Biochemist: The target is small ribosomal subunit protein bS20 from Calorimonas adulescens, and the binder is a nanobody, numbered sequentially along its chain.
Target sequence: MANIKSAKKRIEITRIRTERNKKRKSAIKHWEKEFINAINAGELGKAEENLRQAIRYINKARSKGTLHDNTANRKISRLTIRLNKAKQELSAKEA
Starting nanobody, our first template: DVQLQASGGGSVQAGGSLRLSCVASQNISKFFITGWYRQVPGSQRERVALIFGKNPYYAGSVEGRFTISRDNAKNSIYLQMNNLKPEDSAVYYCRALNADDYWGQGTQVTVSS

Here is the predicted structure of the unmutated complex.
Amino acid sequence: MANIKSAKKRIEITRIRTERNKKRKSAIKHWEKEFINAINAGELGKAEENLRQAIRYINKARSKGTLHDNTANRKISRLTIRLNKAKQELSAKEA
Amino acid sequence: DVQLQASGGGSVQAGGSLRLSCVASQNISKFFITGWYRQVPGSQRERVALIFGKNPYYAGSVEGRFTISRDNAKNSIYLQMNNLKPEDSAVYYCRALNADDYWGQGTQVTVSS
């Protein structure tokens, strides 16, 4: 009886954790997509806003254990590099 | 892997016109920057014109004389160059940029006085 109750509690805790991780990953994917869409549309200001949101959710997922540090750092770096390349190429003095 | 083929260069006298073409091997709508750069020997490549999203951007030295355009259906980028000057002489390279950076092979433009 006690073993069955403990097993049921562990299954429910695992279900709750899995759903939270899924929501955090979905939020990251959403803001990554919004950033890519904005940069492809040439909307630099909107791309900056969306990058800040993506970084916010990536760092939240890292602090909550949903993402490893290396994965979070790589995601942030890759997005930031794209924004920086766009900024560099749009400068009137850089050619 | 994307390949860019530049063409349309040549020799013209000052005041003349040329139209450069660049054909991509794949869909160019996925690149957030497409454009034209030029280089004279011994110098760094410099931006001539680019398209970011739907908006064109020009170097000050060519504004009003050059027009960049993009045809997604033909996977092509064009540079119409009017009122050419000897200082426009260079190798012109087309570029397509997203996560990766792709360059054409170049096409020579020579403007004589």
Every structure, contact and outcome we discuss is computed, since each verdict on binding comes from how a structure prediction model rated the interface, and nothing here is measured.

Trial 1 is L50R. Leu50 sits in CDR2 and packs against the target's Glu89. Is binding impaired by the swap?

Structural biologist: Yes, impaired, according to the prediction, so Leu50 stays in the template. The model can't place Arg50 reliably, so there are no new contacts to read. Opposite charges might have been expected to help next to Glu89. My inference is that a long charged chain doesn't replace the compact, greasy contact leucine makes here.

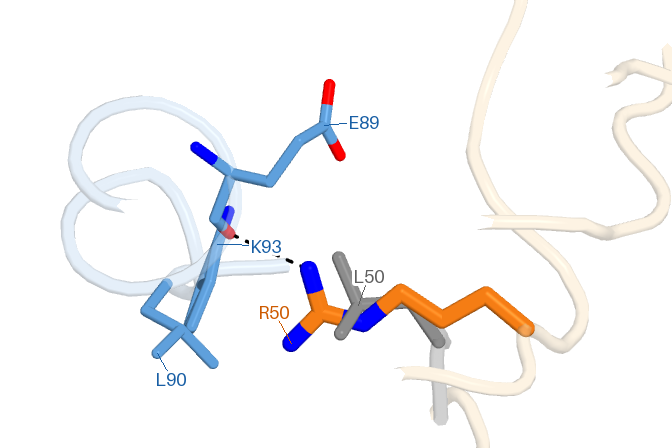
Close-up of L50R, with the old side chain in gray, the new one in orange and the target's Glu89, Leu90 and Lys93 in blue. Dashes in these pictures mark polar contacts in a single prediction; the text follows the consensus of the predictions, so the two can differ.

Biochemist: Trial 2 is G53N, also in CDR2. Gly53 only grazes the target, near Asn40, Ala41 and Gly42. Is the variant likely to gain or lose affinity?

Structural biologist: Likely to lose affinity, by the model's estimate, and the template is unchanged. Asn53 has no trustworthy position either. Glycine has no side chain, so a plausible reason is that asparagine adds bulk where the loop already runs close to the target.

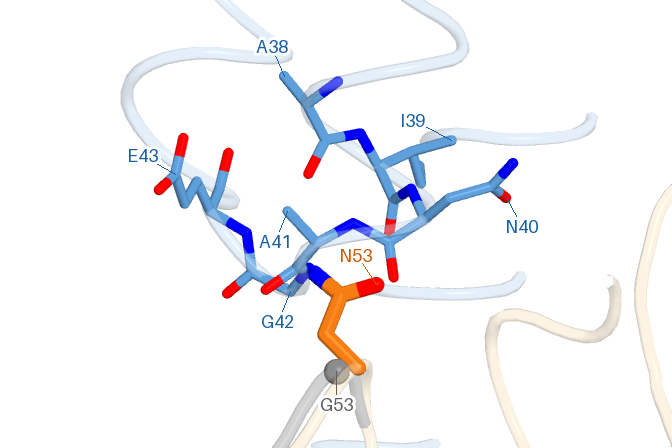
Close-up of G53N, laid onto the earlier design's pose, near the target's Asn40, Ala41 and Gly42.

Biochemist: Trial 3 combines three CDR2 swaps, L50H + F52Q + G53Q. Leu50 and Gly53 we've met. Phe52 packs against the target's Ile39, Gly42, Leu44, Ala86 and Leu90. Does this variant still hold onto the target as well as before?

Structural biologist: No, it's predicted to hold on far less well, and the template carries on without these swaps. None of the three new side chains is placed with confidence. Glutamine is polar and has no ring, which probably suits Phe52's greasy surroundings poorly, but the trial can't divide the blame among the three.

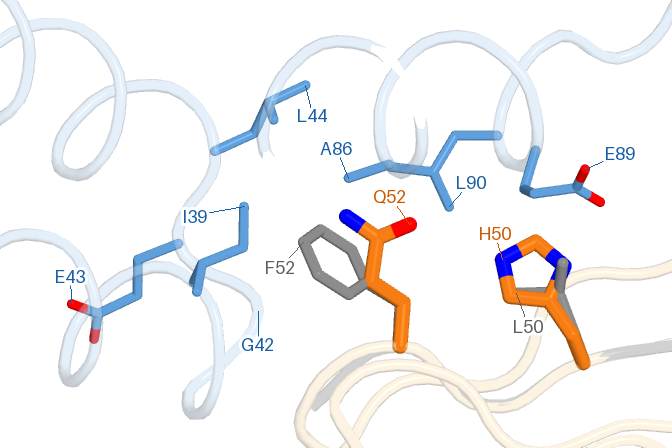
Close-up of L50H and F52Q, laid onto the earlier design's pose, with the target's Ile39, Leu44, Ala86, Glu89 and Leu90 among the residues drawn.

Biochemist: Trial 4 is L50V + R95T + L97F. The last two are in CDR3, where Arg95 forms a salt bridge with the target's Glu89 and Leu97 packs on its Lys85. What's the effect on binding?

Structural biologist: Negative, and strongly so in the prediction. The template keeps all three original residues. The new side chains can't be located dependably. Threonine carries no charge, so it couldn't maintain the salt bridge with Glu89. That may be part of the loss, though the other two swaps could contribute as well.

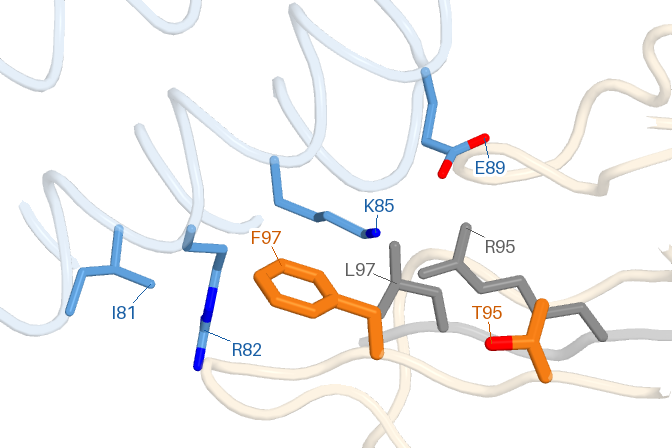
Close-up of R95T and L97F, with the target's Ile81, Arg82, Lys85 and Glu89.

Biochemist: Trial 5 is A99L in CDR3. Ala99 makes only slight contact with the target's Arg82 and Lys85. Where does the variant land relative to the template?

Structural biologist: Above it, by the prediction, so A99L joins the template. Leu99 packs against the target's Arg78, Ile81 and Arg82, and its backbone hydrogen-bonds to Lys85. Elsewhere, the binder's Arg47 gains a salt bridge with the target's Glu94, and Ser61 a hydrogen bond to the backbone of Ala95. The likely reason is size: leucine offers more greasy surface than alanine.

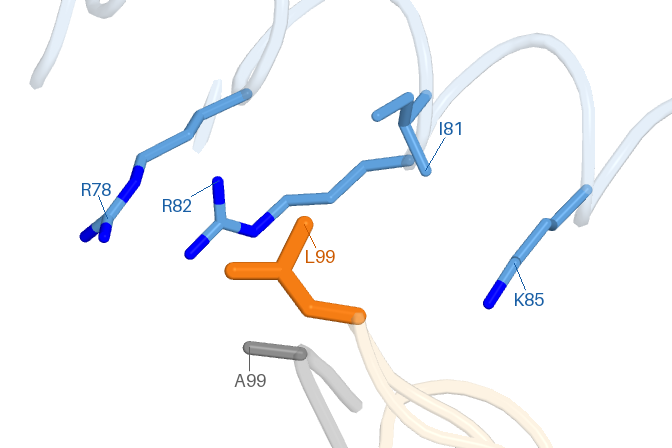
Close-up of A99L, with the target's Arg78, Ile81, Arg82 and Lys85.

Biochemist: Trial 6 is F52Y. Phe52 still packs among the target's Ile39, Gly42, Leu44, Ala86 and Leu90, and this swap keeps the ring but adds a hydroxyl. Good idea or bad idea for binding?

Structural biologist: Bad idea; predicted binding drops sharply, and Phe52 stays. Tyr52 has no settled placement in the model. Since the ring is retained, I'd suspect the added polar group, which has mostly greasy neighbors here.

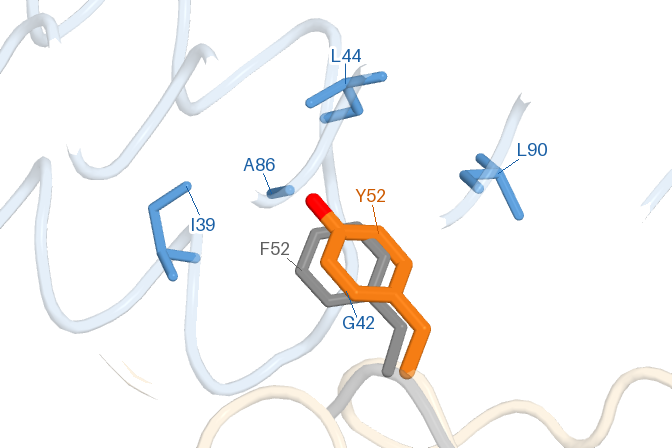
Close-up of F52Y, with the target's Ile39, Gly42, Leu44, Ala86 and Leu90.

Biochemist: Trial 7 is L99F. In the template, Leu99 packs on the target's Arg78, Ile81 and Arg82, with its backbone bonded to Lys85. Is binding impaired by this one?

Structural biologist: Yes, badly impaired in the prediction, so the template keeps Leu99. Phe99 still packs on Arg78 and Arg82, but the contact with Ile81 and the backbone hydrogen bond to Lys85 are gone. The binder's Glu46 and Ser61 also lose their contacts with the target's Ala95. Perhaps the bulkier, flat ring doesn't fit where leucine does.

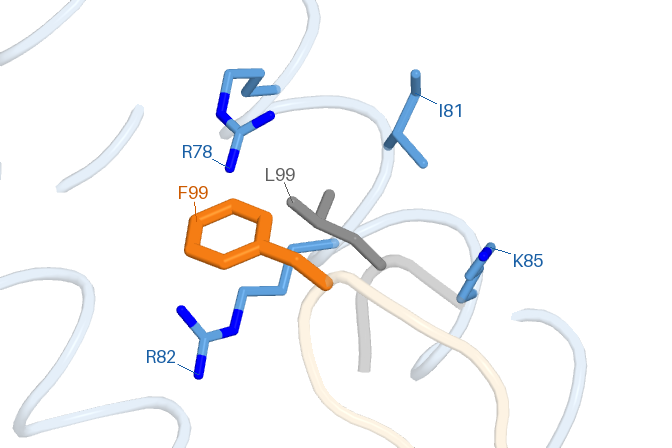
Close-up of L99F, with the target's Arg78, Ile81, Arg82 and Lys85.

Biochemist: Trial 8 is F52L + G53A + Y57F, all in CDR2. Phe52 and Gly53 have the contacts we've described, and Tyr57 packs on the target's Leu90. Is this variant likely to gain or lose affinity?

Structural biologist: Likely to lose affinity, and a lot of it, by the model's reckoning. The template stands. All three replacements are modelled too uncertainly to assign contacts. Leucine is greasy but lacks phenylalanine's ring, so weaker filling at position 52 is one possible cause. The trial doesn't separate it from the other two swaps.

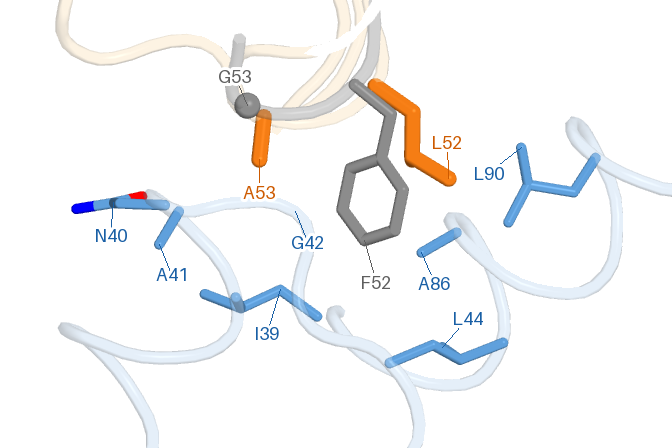
Close-up of F52L and G53A, laid onto the earlier design's pose, with the target's Ile39, Ala41, Leu44, Ala86 and Leu90 among the residues drawn.

Biochemist: Trial 9 is P56I in CDR2. Pro56 has no lasting contact with the target. Does the variant still hold onto the target as well as before?

Structural biologist: Yes, and even better, the prediction says, so P56I enters the template beside A99L. Ile56 doesn't make a lasting contact either. The gains are at its neighbors: Lys54 forms a backbone-to-backbone hydrogen bond with the target's Ala41, and Asn55 hydrogen-bonds to the backbone of Gly42. Proline restricts a backbone, so removing it may let the loop settle closer, though that's only an inference.

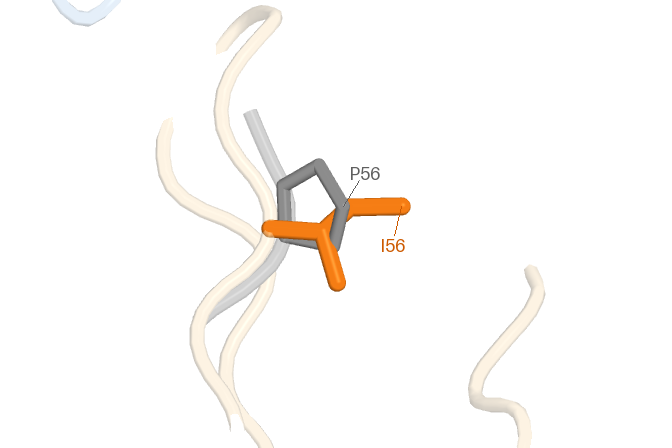
Close-up of P56I, where no target residue is close enough to be drawn.

Biochemist: Trial 10 is L50Y + G53Y in CDR2, plus D100E in CDR3. Leu50 packs on the target's Glu89, Gly53 grazes Asn40 to Gly42, and Asp100 lightly touches Lys85. What's the effect?

Structural biologist: Negative, with a large predicted loss, and the template is unchanged. None of the new side chains has a dependable position. Two large aromatic residues replace a leucine and a glycine, so crowding is a reasonable suspicion, but the contacts can't confirm it or single out a culprit.

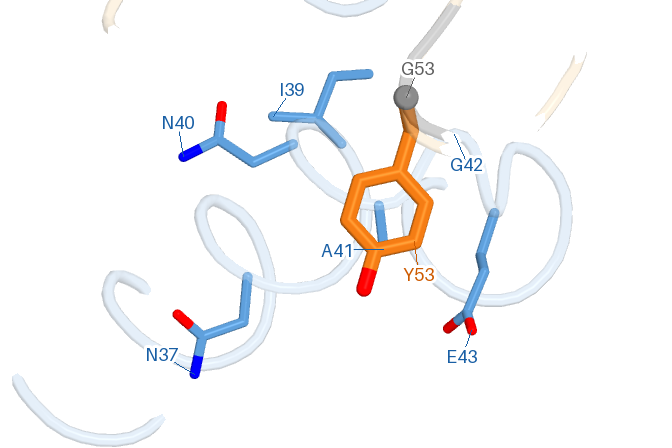
Close-up of G53Y, laid onto the earlier design's pose, with the target's Ile39, Asn40, Ala41 and Gly42 among the residues drawn.

Biochemist: Trial 11 is F52Y + Y57G + L97G. Phe52 packs in its greasy cluster, Tyr57 on the target's Leu90 and Leu97 on its Lys85. Where does this variant land relative to the template?

Structural biologist: Far below it, as predicted, so none of the three is kept. The model gives no reliable view of the new residues. F52Y alone already looked costly, and the two glycines remove side chains that were touching the target. How the loss divides among them is unknown.

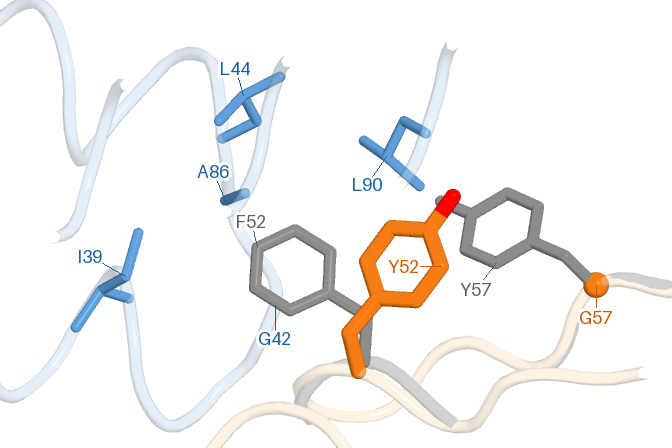
Close-up of F52Y and Y57G, laid onto the earlier design's pose, with the target's Ile39, Gly42, Leu44, Ala86 and Leu90.

Biochemist: Trial 12 is G53N + N55R + Y58K, all in CDR2. Gly53 grazes the target, Asn55 hydrogen-bonds to the backbone of its Gly42, and Tyr58 brushes its Glu94. Good idea or bad idea?

Structural biologist: Bad idea; binding is predicted to fall steeply, and the template keeps its own residues. The replacements aren't placed well enough to interpret. Lysine's charge could in principle suit Glu94, but if so, it doesn't rescue the group. Replacing Asn55 puts its hydrogen bond at risk, which may matter.

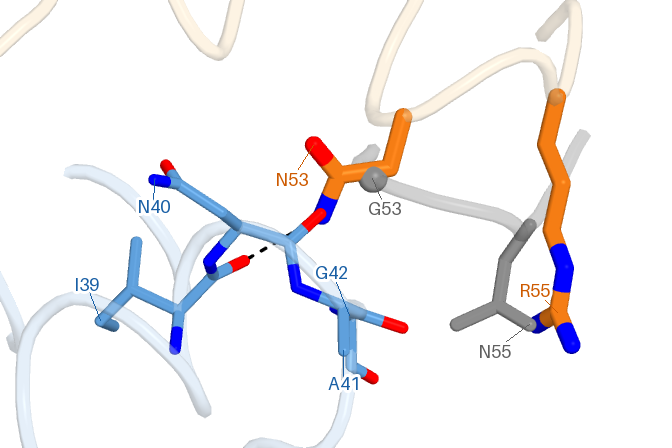
Close-up of G53N and N55R, with the target's Ile39, Asn40, Ala41 and Gly42.

Biochemist: Trial 13 is L99I + D100E + D101E, side by side in CDR3. Leu99 packs on the target's Arg78, Ile81 and Arg82 and bonds to Lys85 through its backbone. Asp100 and Asp101 each touch Lys85 only lightly. Is binding impaired?

Structural biologist: Not at all; it's predicted to be enhanced, and all three swaps enter the template. Ile99 keeps Arg78, Arg82 and the backbone bond to Lys85 but loses Ile81. Glu100 has no lasting contact, while Glu101 packs on Lys85 and forms a salt bridge with it. Farther off, Tyr37 now packs on the target's Ala92 and Leu97 on its Glu89, while Gln44 loses Lys93. Glutamate's extra length may help Glu101 reach Lys85, but the gain belongs to the trio.

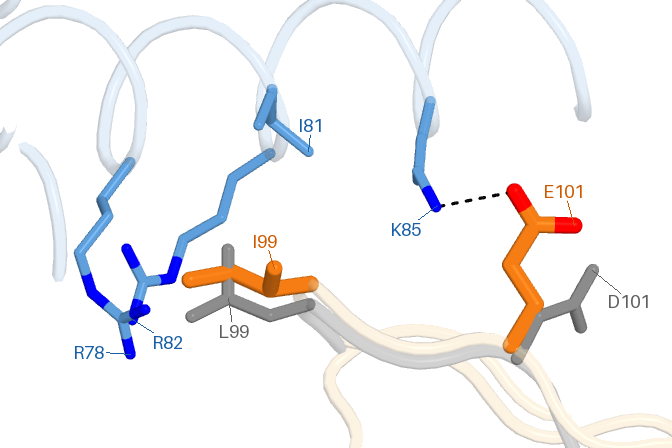
Close-up of L99I and D101E, with the target's Arg78, Ile81, Arg82 and Lys85.

Biochemist: Trial 14 is N55R by itself. Asn55 hydrogen-bonds to the backbone of the target's Gly42. Is the variant likely to gain or lose affinity?

Structural biologist: Likely to lose affinity, with a large predicted drop, so Asn55 remains in the template. Arg55 has no firm position. The probable reason is that a longer, charged side chain can't stand in for asparagine's compact amide here.

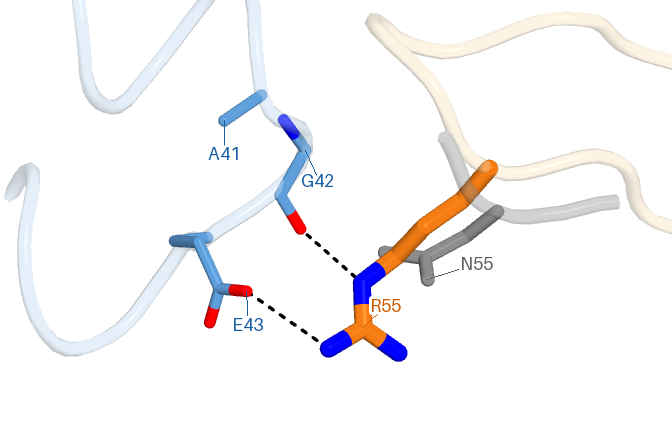
Close-up of N55R, with the target's Ala41, Gly42 and Glu43.

Biochemist: Trial 15 is L97G, also alone. In the current template, Leu97 packs on the target's Lys85 and Glu89. Does the variant still hold on as well as before?

Structural biologist: No, it's expected to hold on much less well, and the template retains Leu97. Gly97 isn't confidently placed. Glycine has no side chain to cover those two residues, which is the simplest explanation.

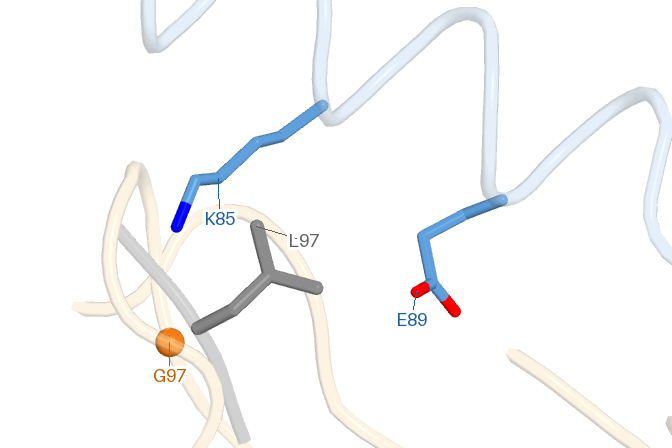
Close-up of L97G, laid onto the earlier design's pose, with the target's Lys85 and Glu89.

Biochemist: Trial 16 is F52R + Y58R + R95T. Phe52 packs in the greasy cluster, Tyr58 brushes the target's Glu94, and Arg95 forms the salt bridge with Glu89. The effect?

Structural biologist: Negative, again by a wide predicted margin, and the template is left alone. The new side chains can't be pinned down. A charged residue among greasy neighbors and the loss of Arg95's charge are both plausible causes, but they can't be separated.

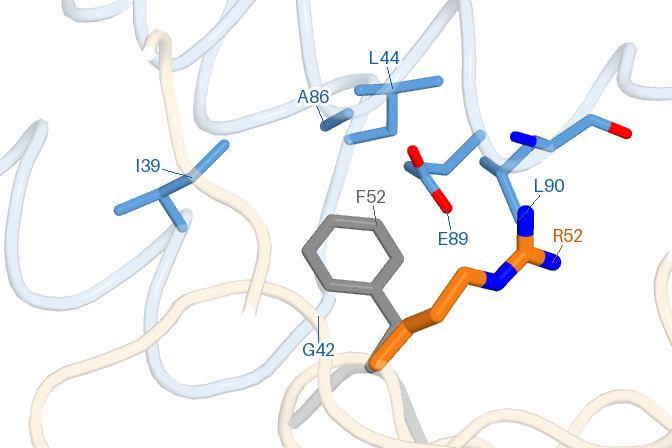
Close-up of F52R, laid onto the earlier design's pose, with the target's Ile39, Leu44, Ala86, Glu89 and Leu90 among the residues drawn.

Biochemist: That's the last trial. Which design finishes on top?

Structural biologist: The template from trial 13, which is the starting nanobody with P56I + A99I + D100E + D101E. It's predicted to bind far better than the start.
Final nanobody: DVQLQASGGGSVQAGGSLRLSCVASQNISKFFITGWYRQVPGSQRERVALIFGKNIYYAGSVEGRFTISRDNAKNSIYLQMNNLKPEDSAVYYCRALNIEEYWGQGTQVTVSS

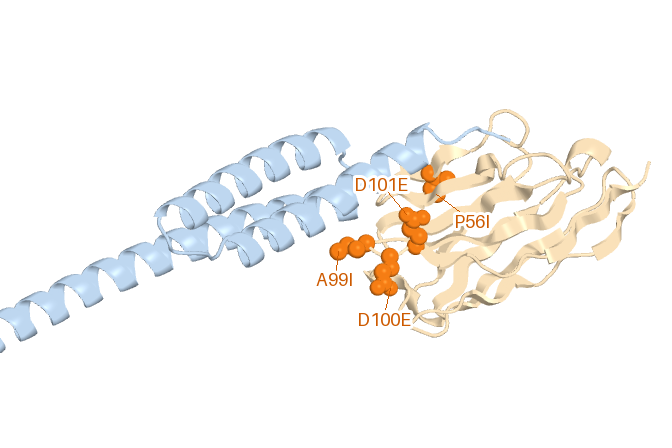
The whole final complex, with the target in pale blue, the binder in pale orange and the side chains that differ from the start as orange spheres.

Biochemist: So what does this target want from a binder?

Structural biologist: The predictions favor a greasy aromatic at position 52, set among the target's Ile39, Leu44, Ala86 and Leu90. Tyrosine loses there even alone, and leucine, glutamine and arginine lose in company. Nearby, they favor leucine at 50 over arginine, no side chain at 53, and asparagine at 55 to bond with the backbone of Gly42. Isoleucine beats proline at 56 without touching the target, so loop shape seems to count too.

In CDR3, the favored choice at 97 is leucine, since glycine costs a lot. At 99, a mid-sized aliphatic suits the stretch along Arg78 and Arg82: leucine improves on alanine, phenylalanine fails, and isoleucine works as part of a winning trio. The target's charges want partners. Arg95 pairs with Glu89, and Glu101 with Lys85, though neither position was tested alone.

What to avoid is polar or charged groups at 52, added bulk at 53, and trimming Leu97 away. Tyr57 and Tyr58 changed only within losing groups, so their own value stays open.